The target is a DUF2690 domain-containing protein from Thermomonosporaceae: MATATAAEAAAAPRSSAACTNAAGKYHGNVVGSHALVGYDSQGRPMEEGGTVKVWHSAACGTLWARVVKRAKYKDVARDTGISIDFYNTDLQRDDYLSSYAMTQGALETRAVPVGAHGSAQVGAAFLGDYEYTADQTVTF

The starting design is an 83-residue minibinder: MTREEKESAYYELVLQYGFASKRFERRKGYRNPKLYEEFSELREKFEEFRERVEREGFDLPEEFERYYEEILEKIERIEEELR

The predicted pose of the binder on its target:
């Protein structure tokens, strides 16, 4: 069972202006950036297909992720997924978010409640010339 | 539905299975009712998709047919471990 410290209790509500900008985008700093790597049938790394970045806002206690695919995939819709394993500070338990879309170019998750400090596991994948994947632990 | 749309539905299931499998590997050895339910729903979706393929008579890419049987066997083992 997790308890909040005084510093963690200072996180602002997620619905406040401190949590999104005027365009509705979440505030935050990059805490992770990793390549999605394609592998052949033997498990050998062949090429990069895109990048997943992870943002965190300590003020809002939120985290989200975005995949951007290489330019060759900007006009071609591909099955794309992002997965976030995290400790949900609103529910006080381990949780996860999965986002999937057949989309061109990019995919972005909604923000999840992770608190001012902690860690999360972020995975991303899409299907192109290879199955491009990334999986990373981020700390914040 | 077009062939492309049917293939996209299958690709989405494979992506969901991949993420669920990574969650399982990070948490194996512990009971996890939420993850058990996720794999049970995945198995049902794969079985429903197989029934649709058989009924409608459309081909899947060869690598997906190979993965289909492997995925179902792994889901069954994972469900047993999570139960």
């Amino acid at each position: 069972m997790a308890t909040a410290t005084a510093a963690e209790a200072a996180a602002a509500p997620r619905s406040s202006a401190a949590c999104t900008n005027a365009a509705g985008k979440y505030h935050g700093n990059v805490v992770g950036s990793h390549a999605l790597v394609g592998y052949d049938s033997q498990g050998r790394p062949m090429e990069e297909g895109g990048t997943v970045k992870v943002w965190h806002s300590a003020a809002c206690g939120t985290l989200w992720a975005r995949v951007v695919k290489r330019a060759k995939y900007k006009d071609v819709a591909r099955d794309t997924g992002i997965s976030i394993d995290f400790y949900n500070t609103d529910l006080q338990r381990d949780d996860y978010l999965s986002s999937y879309a057949m989309t061109q170019g990019a995919l972005e998750t909604r923000a999840v409640p992770v608190g001012a400090h902690g860690s999360a596991q972020v995975g991303a994948a899409f299907l192109g010339d290879y199955e491009y994947t990334a999986d990373q632990t981020v700390t914040f | 539905m077009t062939r492309e749309e049917k293939e996209s539905a299958y690709y989405e299931l494979v992506l969901q299975y991949g993420f669920a499998s990574k969650r399982f590997e990070r948490r194996k050895g512990y009971r996890n009712p939420k993850l058990y339910e996720e794999f049970s729903e995945l198995r049902e979706k794969f079985e429903e998709f197989r029934e649709r393929v058989e009924r409608e008579g459309f081909d899947l890419p060869e690598e997906f047919e190979r993965y289909y049987e492997e995925i179902l066997e792994k889901i069954e083992r994972i469900e047993e471990e999570l139960r």

The site lies on the target's β-strands, and the binder meets it mainly with helix 1. Near the start of that helix, binder S8, Y11, E12, L15 and Q16 face a patch formed by target D79, T80, Y100 and L127. In the middle, binder F19 lies over target G81, I82, S83, G123 and A124, beside Y100. Further along, binder R23, R26 and R27 reach an acidic region that includes target D85, D94 and D135, while K34 and E38 of helix 2 touch target Y96.

All structures and binding outcomes here come from computation, not measurement. Each variant is built on and compared with the reference, the best design up to that point.

## Variant 1: Q16M

By the model's reckoning, the Q16M variant is a stronger binder than the starting design. Both side chains rest against target Y100, but methionine replaces a polar amide with a flexible, nonpolar end, which probably suits the aromatic ring better.

Contacts shift elsewhere too. Binder L15 picks up target L127, binder F19 picks up target A125, and binder E79 reaches target Y96. Binder S8 loses its hydrogen bond to target D79, and binder K34 lets go of target D95 and Y96. The Q16M variant becomes the reference.

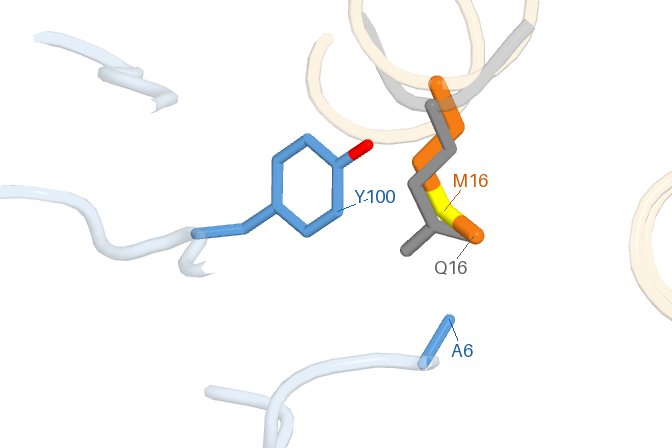
Q16M near target Y100 and A6, with the old side chain in gray, the new one in orange and target residues in blue. Here and below, any dashes link polar atoms that lie close in one sampled model; the text follows the consensus of the predictions, so the two can differ.

## Variant 2: F19Y

As far as binding the target goes, F19Y is predicted to be severely detrimental. Binder F19 covers target G81, I82, S83, Y100, G123, A124 and A125, whereas the tyrosine variant cannot be placed reliably on the target. Glycine and alanine leave a low floor on a sheet, where a ring can lie close to the backbone. That fit may leave neither room nor a partner for an added hydroxyl.

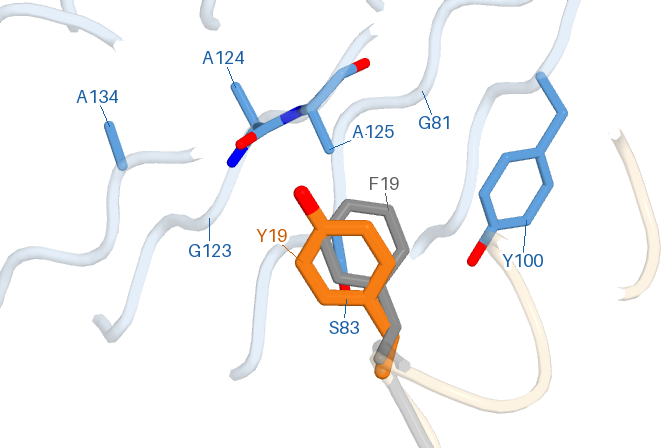
F19Y among target G81, S83, Y100, G123, A124 and A125.

## Variant 3: Y11H, F19Y, R23A

For the variant combining Y11H, F19Y and R23A, binding probably deteriorates sharply, and no trustworthy complex emerges. In the reference, binder Y11 leans on target D79 and L127. Binder R23 hydrogen-bonds to target S83, forms a salt bridge with D85 and touches Y96, a reach that alanine lacks. Since F19Y alone already causes a comparable drop, the cost of the other two swaps is unknown.

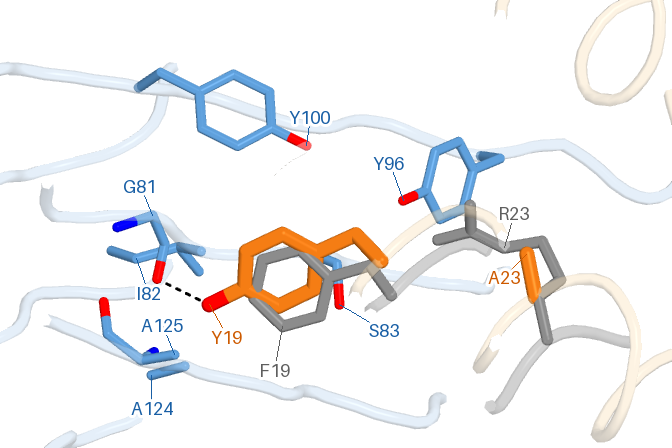
F19Y and R23A, with target G81, I82, S83, Y96, Y100, A124 and A125.

## Variant 4: F19V

F19V is likely, relative to the reference, very harmful to binding. The broad contact of binder F19 gives way to an uncertain placement of the whole binder. Valine is nonpolar, but it is short and branches close to the backbone, so it presumably cannot cover the floor around target G81 and G123.

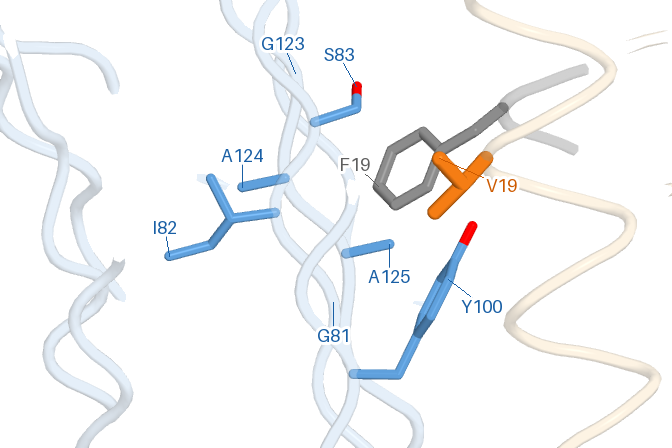
F19V over target G81, I82, S83, G123, A124 and A125, beside Y100.

## Variant 5: E79L

The model rates the E79L variant a far weaker binder than the reference. Binder E79, on helix 3, touches only target Y96, yet with leucine there the complex is no longer predicted with confidence. Leucine would seem a reasonable neighbour for a tyrosine ring, and this one contact does not explain so large a loss.

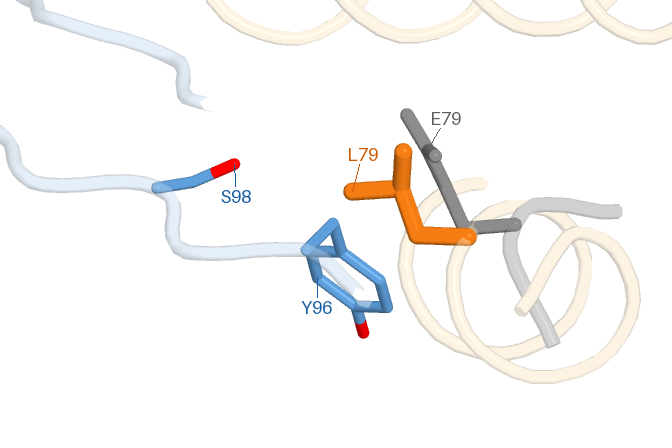
Binder E79L near target Y96 and S98.

## Variant 6: F19L, R27S, E80D

Where binding is concerned, F19L, R27S and E80D together are predicted to be highly detrimental, leaving no dependable binding arrangement. Leucine lacks the flat face that binder F19 lays on the sheet. Serine is too short to repeat binder R27's salt bridge with target D85 or its hydrogen bond to the D95 backbone. Binder E80 only grazes target Y96. The other results at position 19 make F19L a suspect, but the swaps are not separated here.

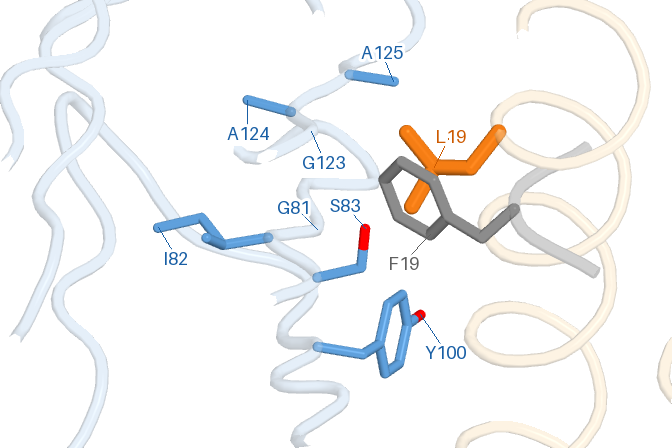
F19L with target G81, I82, S83, Y100, G123, A124 and A125.

## Variant 7: E5S, Y11W, R26G

With E5S, Y11W and R26G, binding probably worsens greatly, and the model finds no convincing way to dock the variant. Binder E5 has no lasting target contact. Tryptophan puts a bulkier ring where binder Y11 meets target D79 and L127, and glycine removes the side chain with which binder R26 pairs with target D85 and D135 and touches Q121. Crowding, lost charge pairs and a more flexible helix could all contribute.

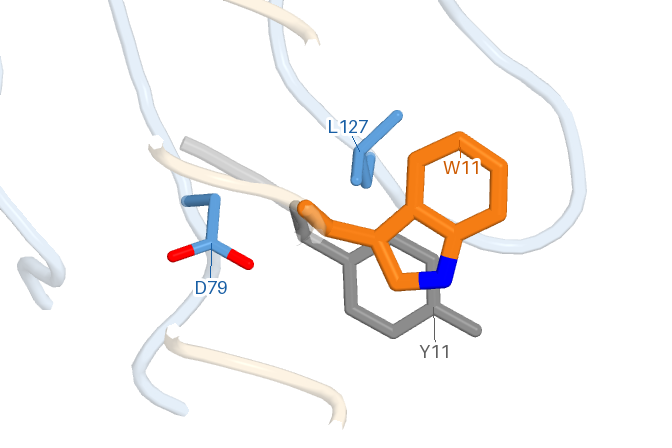
Y11W beside target D79 and L127.

## Variant 8: F19H

F19H is likely to be a major setback for binding compared with the reference. The variant has no reliable position on the target. Histidine keeps a flat ring, but a smaller and more polar one than that of binder F19. Taken with tyrosine and valine, this suggests that the floor around target G81 and G123 needs both the shape and the nonpolar surface of phenylalanine.

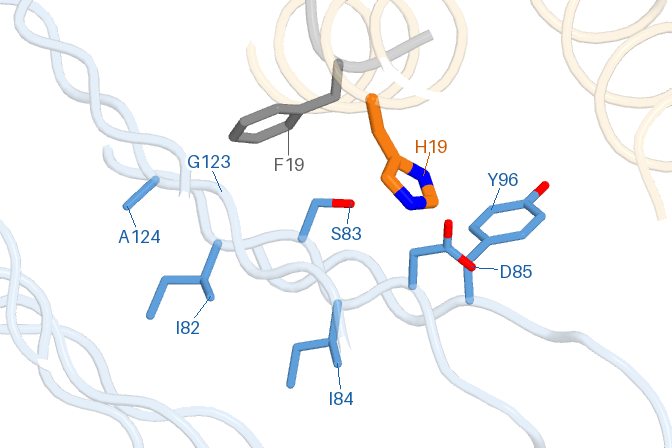
F19H with target I82, S83, I84, D85, Y96, G123 and A124.

## Variant 9: E12V

By the model's reckoning, the E12V variant binds more strongly than the reference. Binder E12 touches target Y100; valine keeps that contact and adds one with target D79. Binder S8 also regains its hydrogen bond to that aspartate. A plausible reading is that the swap removes a negative charge near an acidic residue while giving the tyrosine a nonpolar neighbour. This variant, carrying Q16M and E12V, becomes the reference.

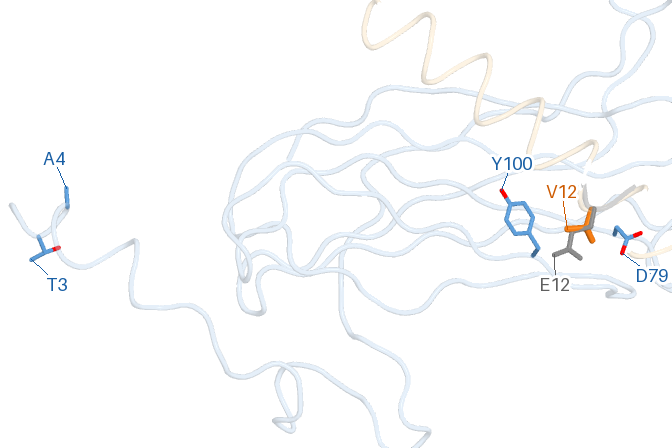
E12V with target D79 and Y100, and T3 and A4 nearby.

## Variant 10: V12L

For binding to the target, V12L is predicted to be about neutral. Leucine stays against target Y100 but gives up valine's contact with target D79, while binder R83 gains a hydrogen bond to target Y96. The near tie suggests that being uncharged and nonpolar matters more at position 12 than exact shape. The reference keeps valine.

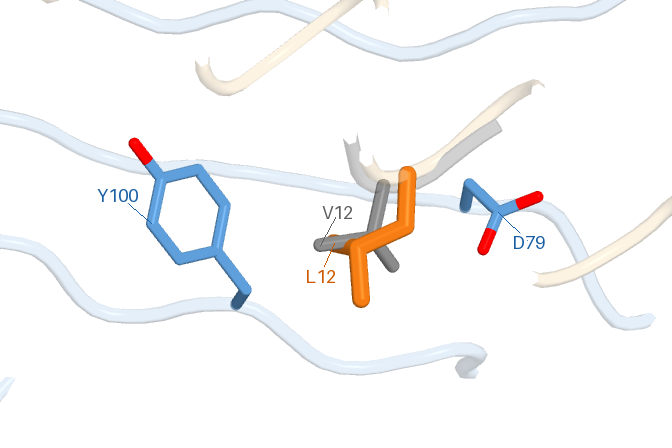
V12L beside target D79 and Y100.

## Variant 11: R26G

For the R26G variant, binding probably deteriorates. Binder R26 forms salt bridges with target D85 and D135 and lies against Q121, whereas glycine keeps no stable contact. Losing those interactions, perhaps along with some helix stability, would account for the decline. The drop is smaller than in variant 7, so E5S, Y11W or their combination with R26G presumably adds to the damage there.

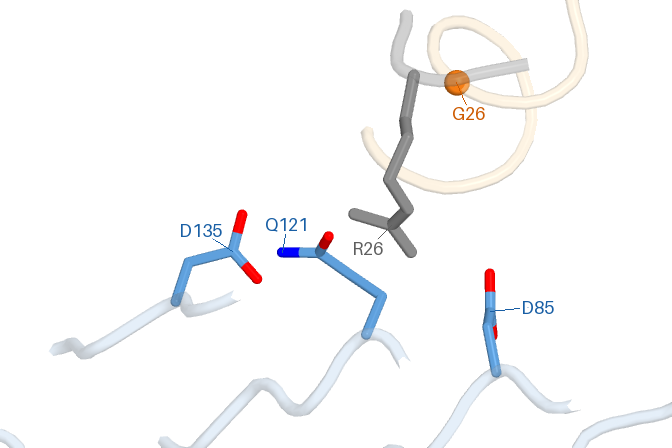
R26G opposite target D85, Q121 and D135.

## Variant 12: R26H, E79I, R83D

The combination of R26H, E79I and R83D is likely far worse for binding than the reference, and its docking is unresolved. Histidine is shorter than binder R26 and mostly uncharged, so the salt bridges to target D85 and D135 are unlikely to survive. E79I resembles the costly E79L, again next to target Y96. Binder R83 touches target Y96 and pairs with D95, though it also sits near the like-charged R93; aspartate would turn the D95 attraction into repulsion. No single swap can be assigned the loss.

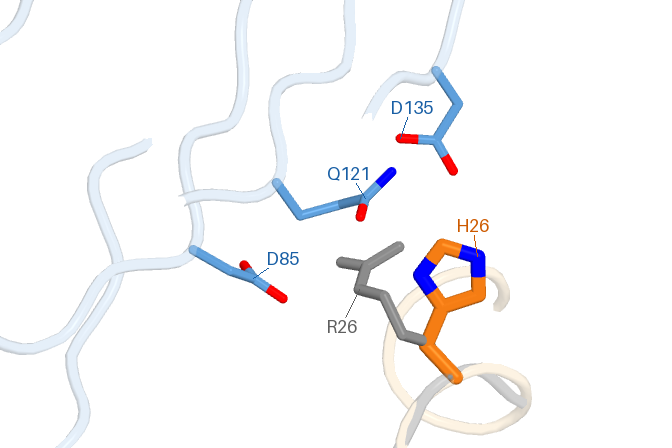
R26H with target D85, Q121 and D135, the variant being overlaid on the earlier design's pose.

## Variant 13: V12L, L15I, R26H

The model judges the variant with V12L, L15I and R26H a stronger binder than the reference. Binder L12 keeps target Y100 and drops D79. Binder I15 touches the same target residues as leucine did: D79, T80, Y100, A125 and L127. Binder H26 gives up arginine's salt bridges but stays against target Q121 and hydrogen-bonds to D135. Binder R83 again gains its hydrogen bond to target Y96.

V12L alone is about neutral, so the gain may come from L15I, R26H or the combination; the contacts do not settle which. Histidine is evidently acceptable at position 26, which shifts suspicion in variant 12 toward E79I and R83D. All three swaps are carried into the new reference.

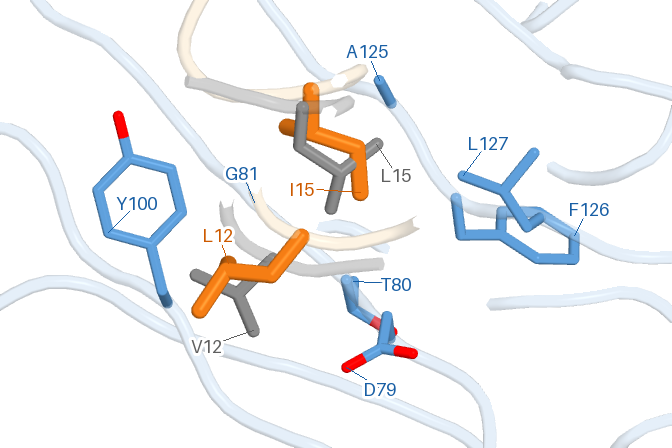
L15I and V12L with target D79, T80, Y100, A125 and L127.

## Variant 14: I15H, R23M, H26Q

As far as binding goes, I15H, R23M and H26Q are expected to be very damaging together, and no credible complex is obtained. Histidine brings a polar ring into the space binder I15 fills among target Y100, A125 and L127. Methionine cannot reproduce binder R23's hydrogen bond to target S83 or salt bridge with D85. Glutamine could in principle still bond to target D135, as binder H26 does. The individual effects remain unknown.

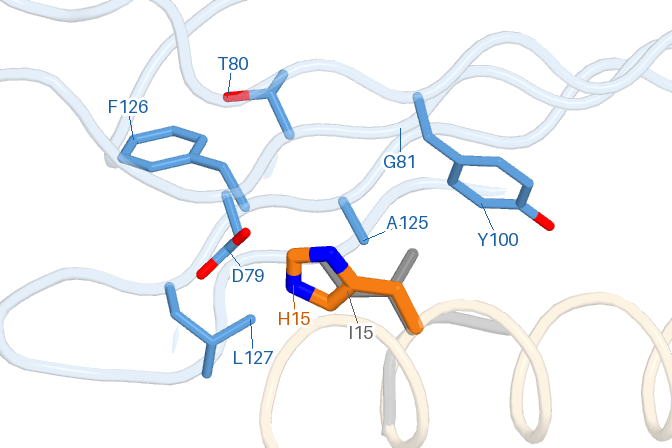
I15H among target D79, T80, Y100, A125 and L127, with the variant overlaid on the earlier design's pose.

## Variant 15: R27Q

With R27Q, binding to the target probably weakens. In the reference, binder R27 donates a hydrogen bond to the backbone of target D95. Glutamine loses that bond and only brushes target D85. Arginine's length and positive charge appear better suited to this acidic stretch, so R27 stays.

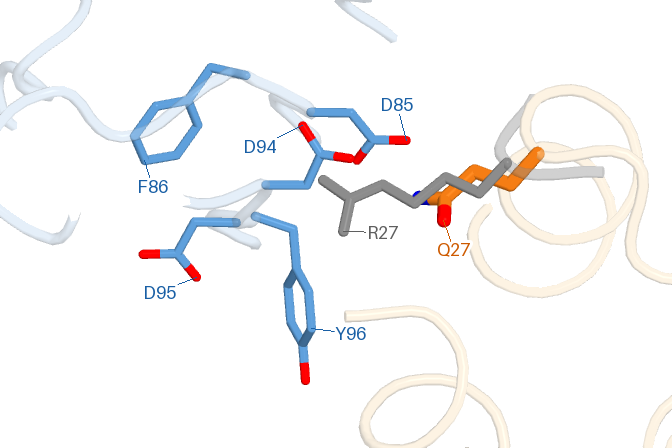
R27Q near target D85, F86, D94, D95 and Y96.

## Variant 16: I15V

I15V is likely, relative to the reference, strongly detrimental to binding. Valine retains target Y100 and A125 but loses the contacts binder I15 makes with target D79, T80 and L127. Binder V14 now touches target L127, evidently without making up the difference. Valine is just one carbon smaller than isoleucine or leucine, which suggests that this space needs to be well filled.

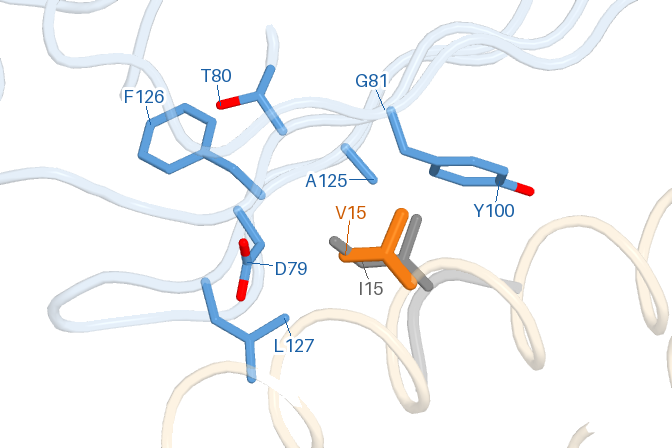
I15V with target D79, T80, Y100, A125 and L127.

## Variant 17: H26G

By the model's reckoning, the H26G variant is a weaker binder than the reference. Binder H26's contact with target Q121 and its hydrogen bond to D135 both disappear, and nothing replaces them. Glycine now trails both arginine and histidine here, consistent with a need for a side chain that reaches these residues, supports the helix, or both.

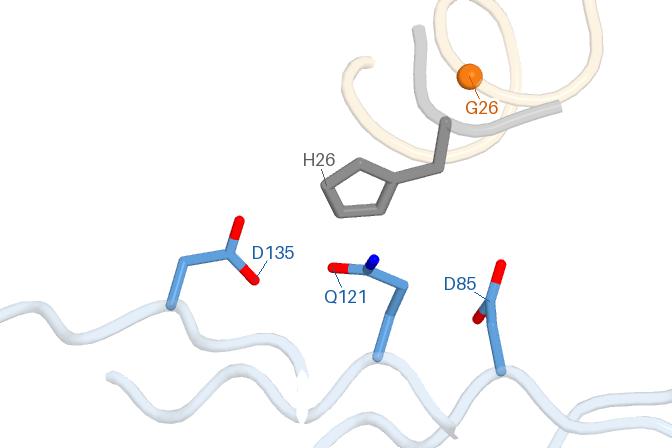
H26G opposite target D85, Q121 and D135.

## Variant 18: F19I

In terms of binding, F19I is predicted to be severely detrimental. The close contact of binder F19 with the sheet is replaced by a complex too uncertain to interpret. Isoleucine offers more nonpolar bulk than valine, but its branched shape probably still cannot lie over target G81 and G123 as a phenyl ring does.

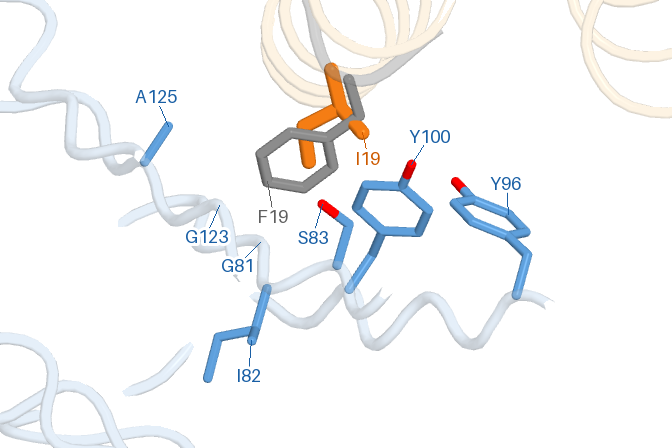
F19I with target G81, I82, S83, Y96, Y100, G123 and A125.

## The resulting design

The best design overall is variant 13: MTREEKESAYYLLVIMYGFASKRFEHRKGYRNPKLYEEFSELREKFEEFRERVEREGFDLPEEFERYYEEILEKIERIEEELR

It differs from the start by E12L, L15I, Q16M and R26H, all on helix 1. It is predicted to bind far better than the starting design, and its interface is modelled with confidence.

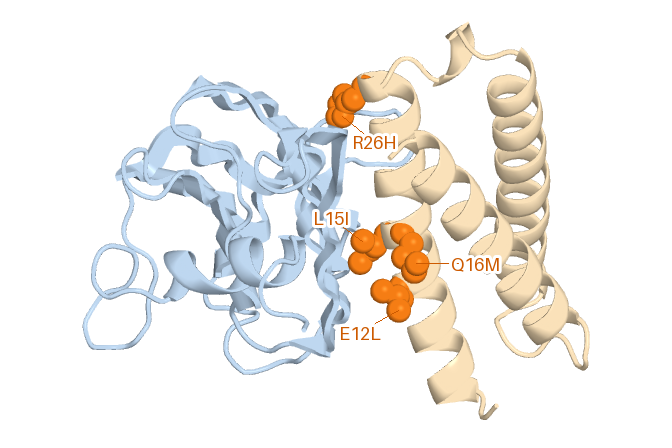
The whole final complex, with the target in pale blue, the binder in pale orange and the side chains that differ from the start as orange spheres.

## What this target wants

The predictions favor a helix laid across the strands, with phenylalanine at binder position 19 covering the low floor around target G81, G123, A124 and A125. Next to it, they favor nonpolar side chains around target Y100: valine or leucine at binder position 12, methionine at 16, and isoleucine or leucine at 15, large enough to reach target T80 and L127. Binder S8 and Y11 meet target D79 at this end, though neither is tested alone.

At the acidic end, the predictions favor hydrogen-bond donors with reach: arginine at binder position 27 for the target D95 backbone, and histidine or arginine at 26 for target D135 and Q121. The best design also keeps binder R23 against target S83 and D85, and binder R83 against target D95 and Y96, but these arginines are only ever replaced alongside other swaps.

The modelled results argue against any of the tested replacements for binder F19, against shrinking position 15 to valine, and against glycine at 26 or glutamine at 27. They also favor keeping binder E79 over leucine, although its contact with target Y96 does not reveal why.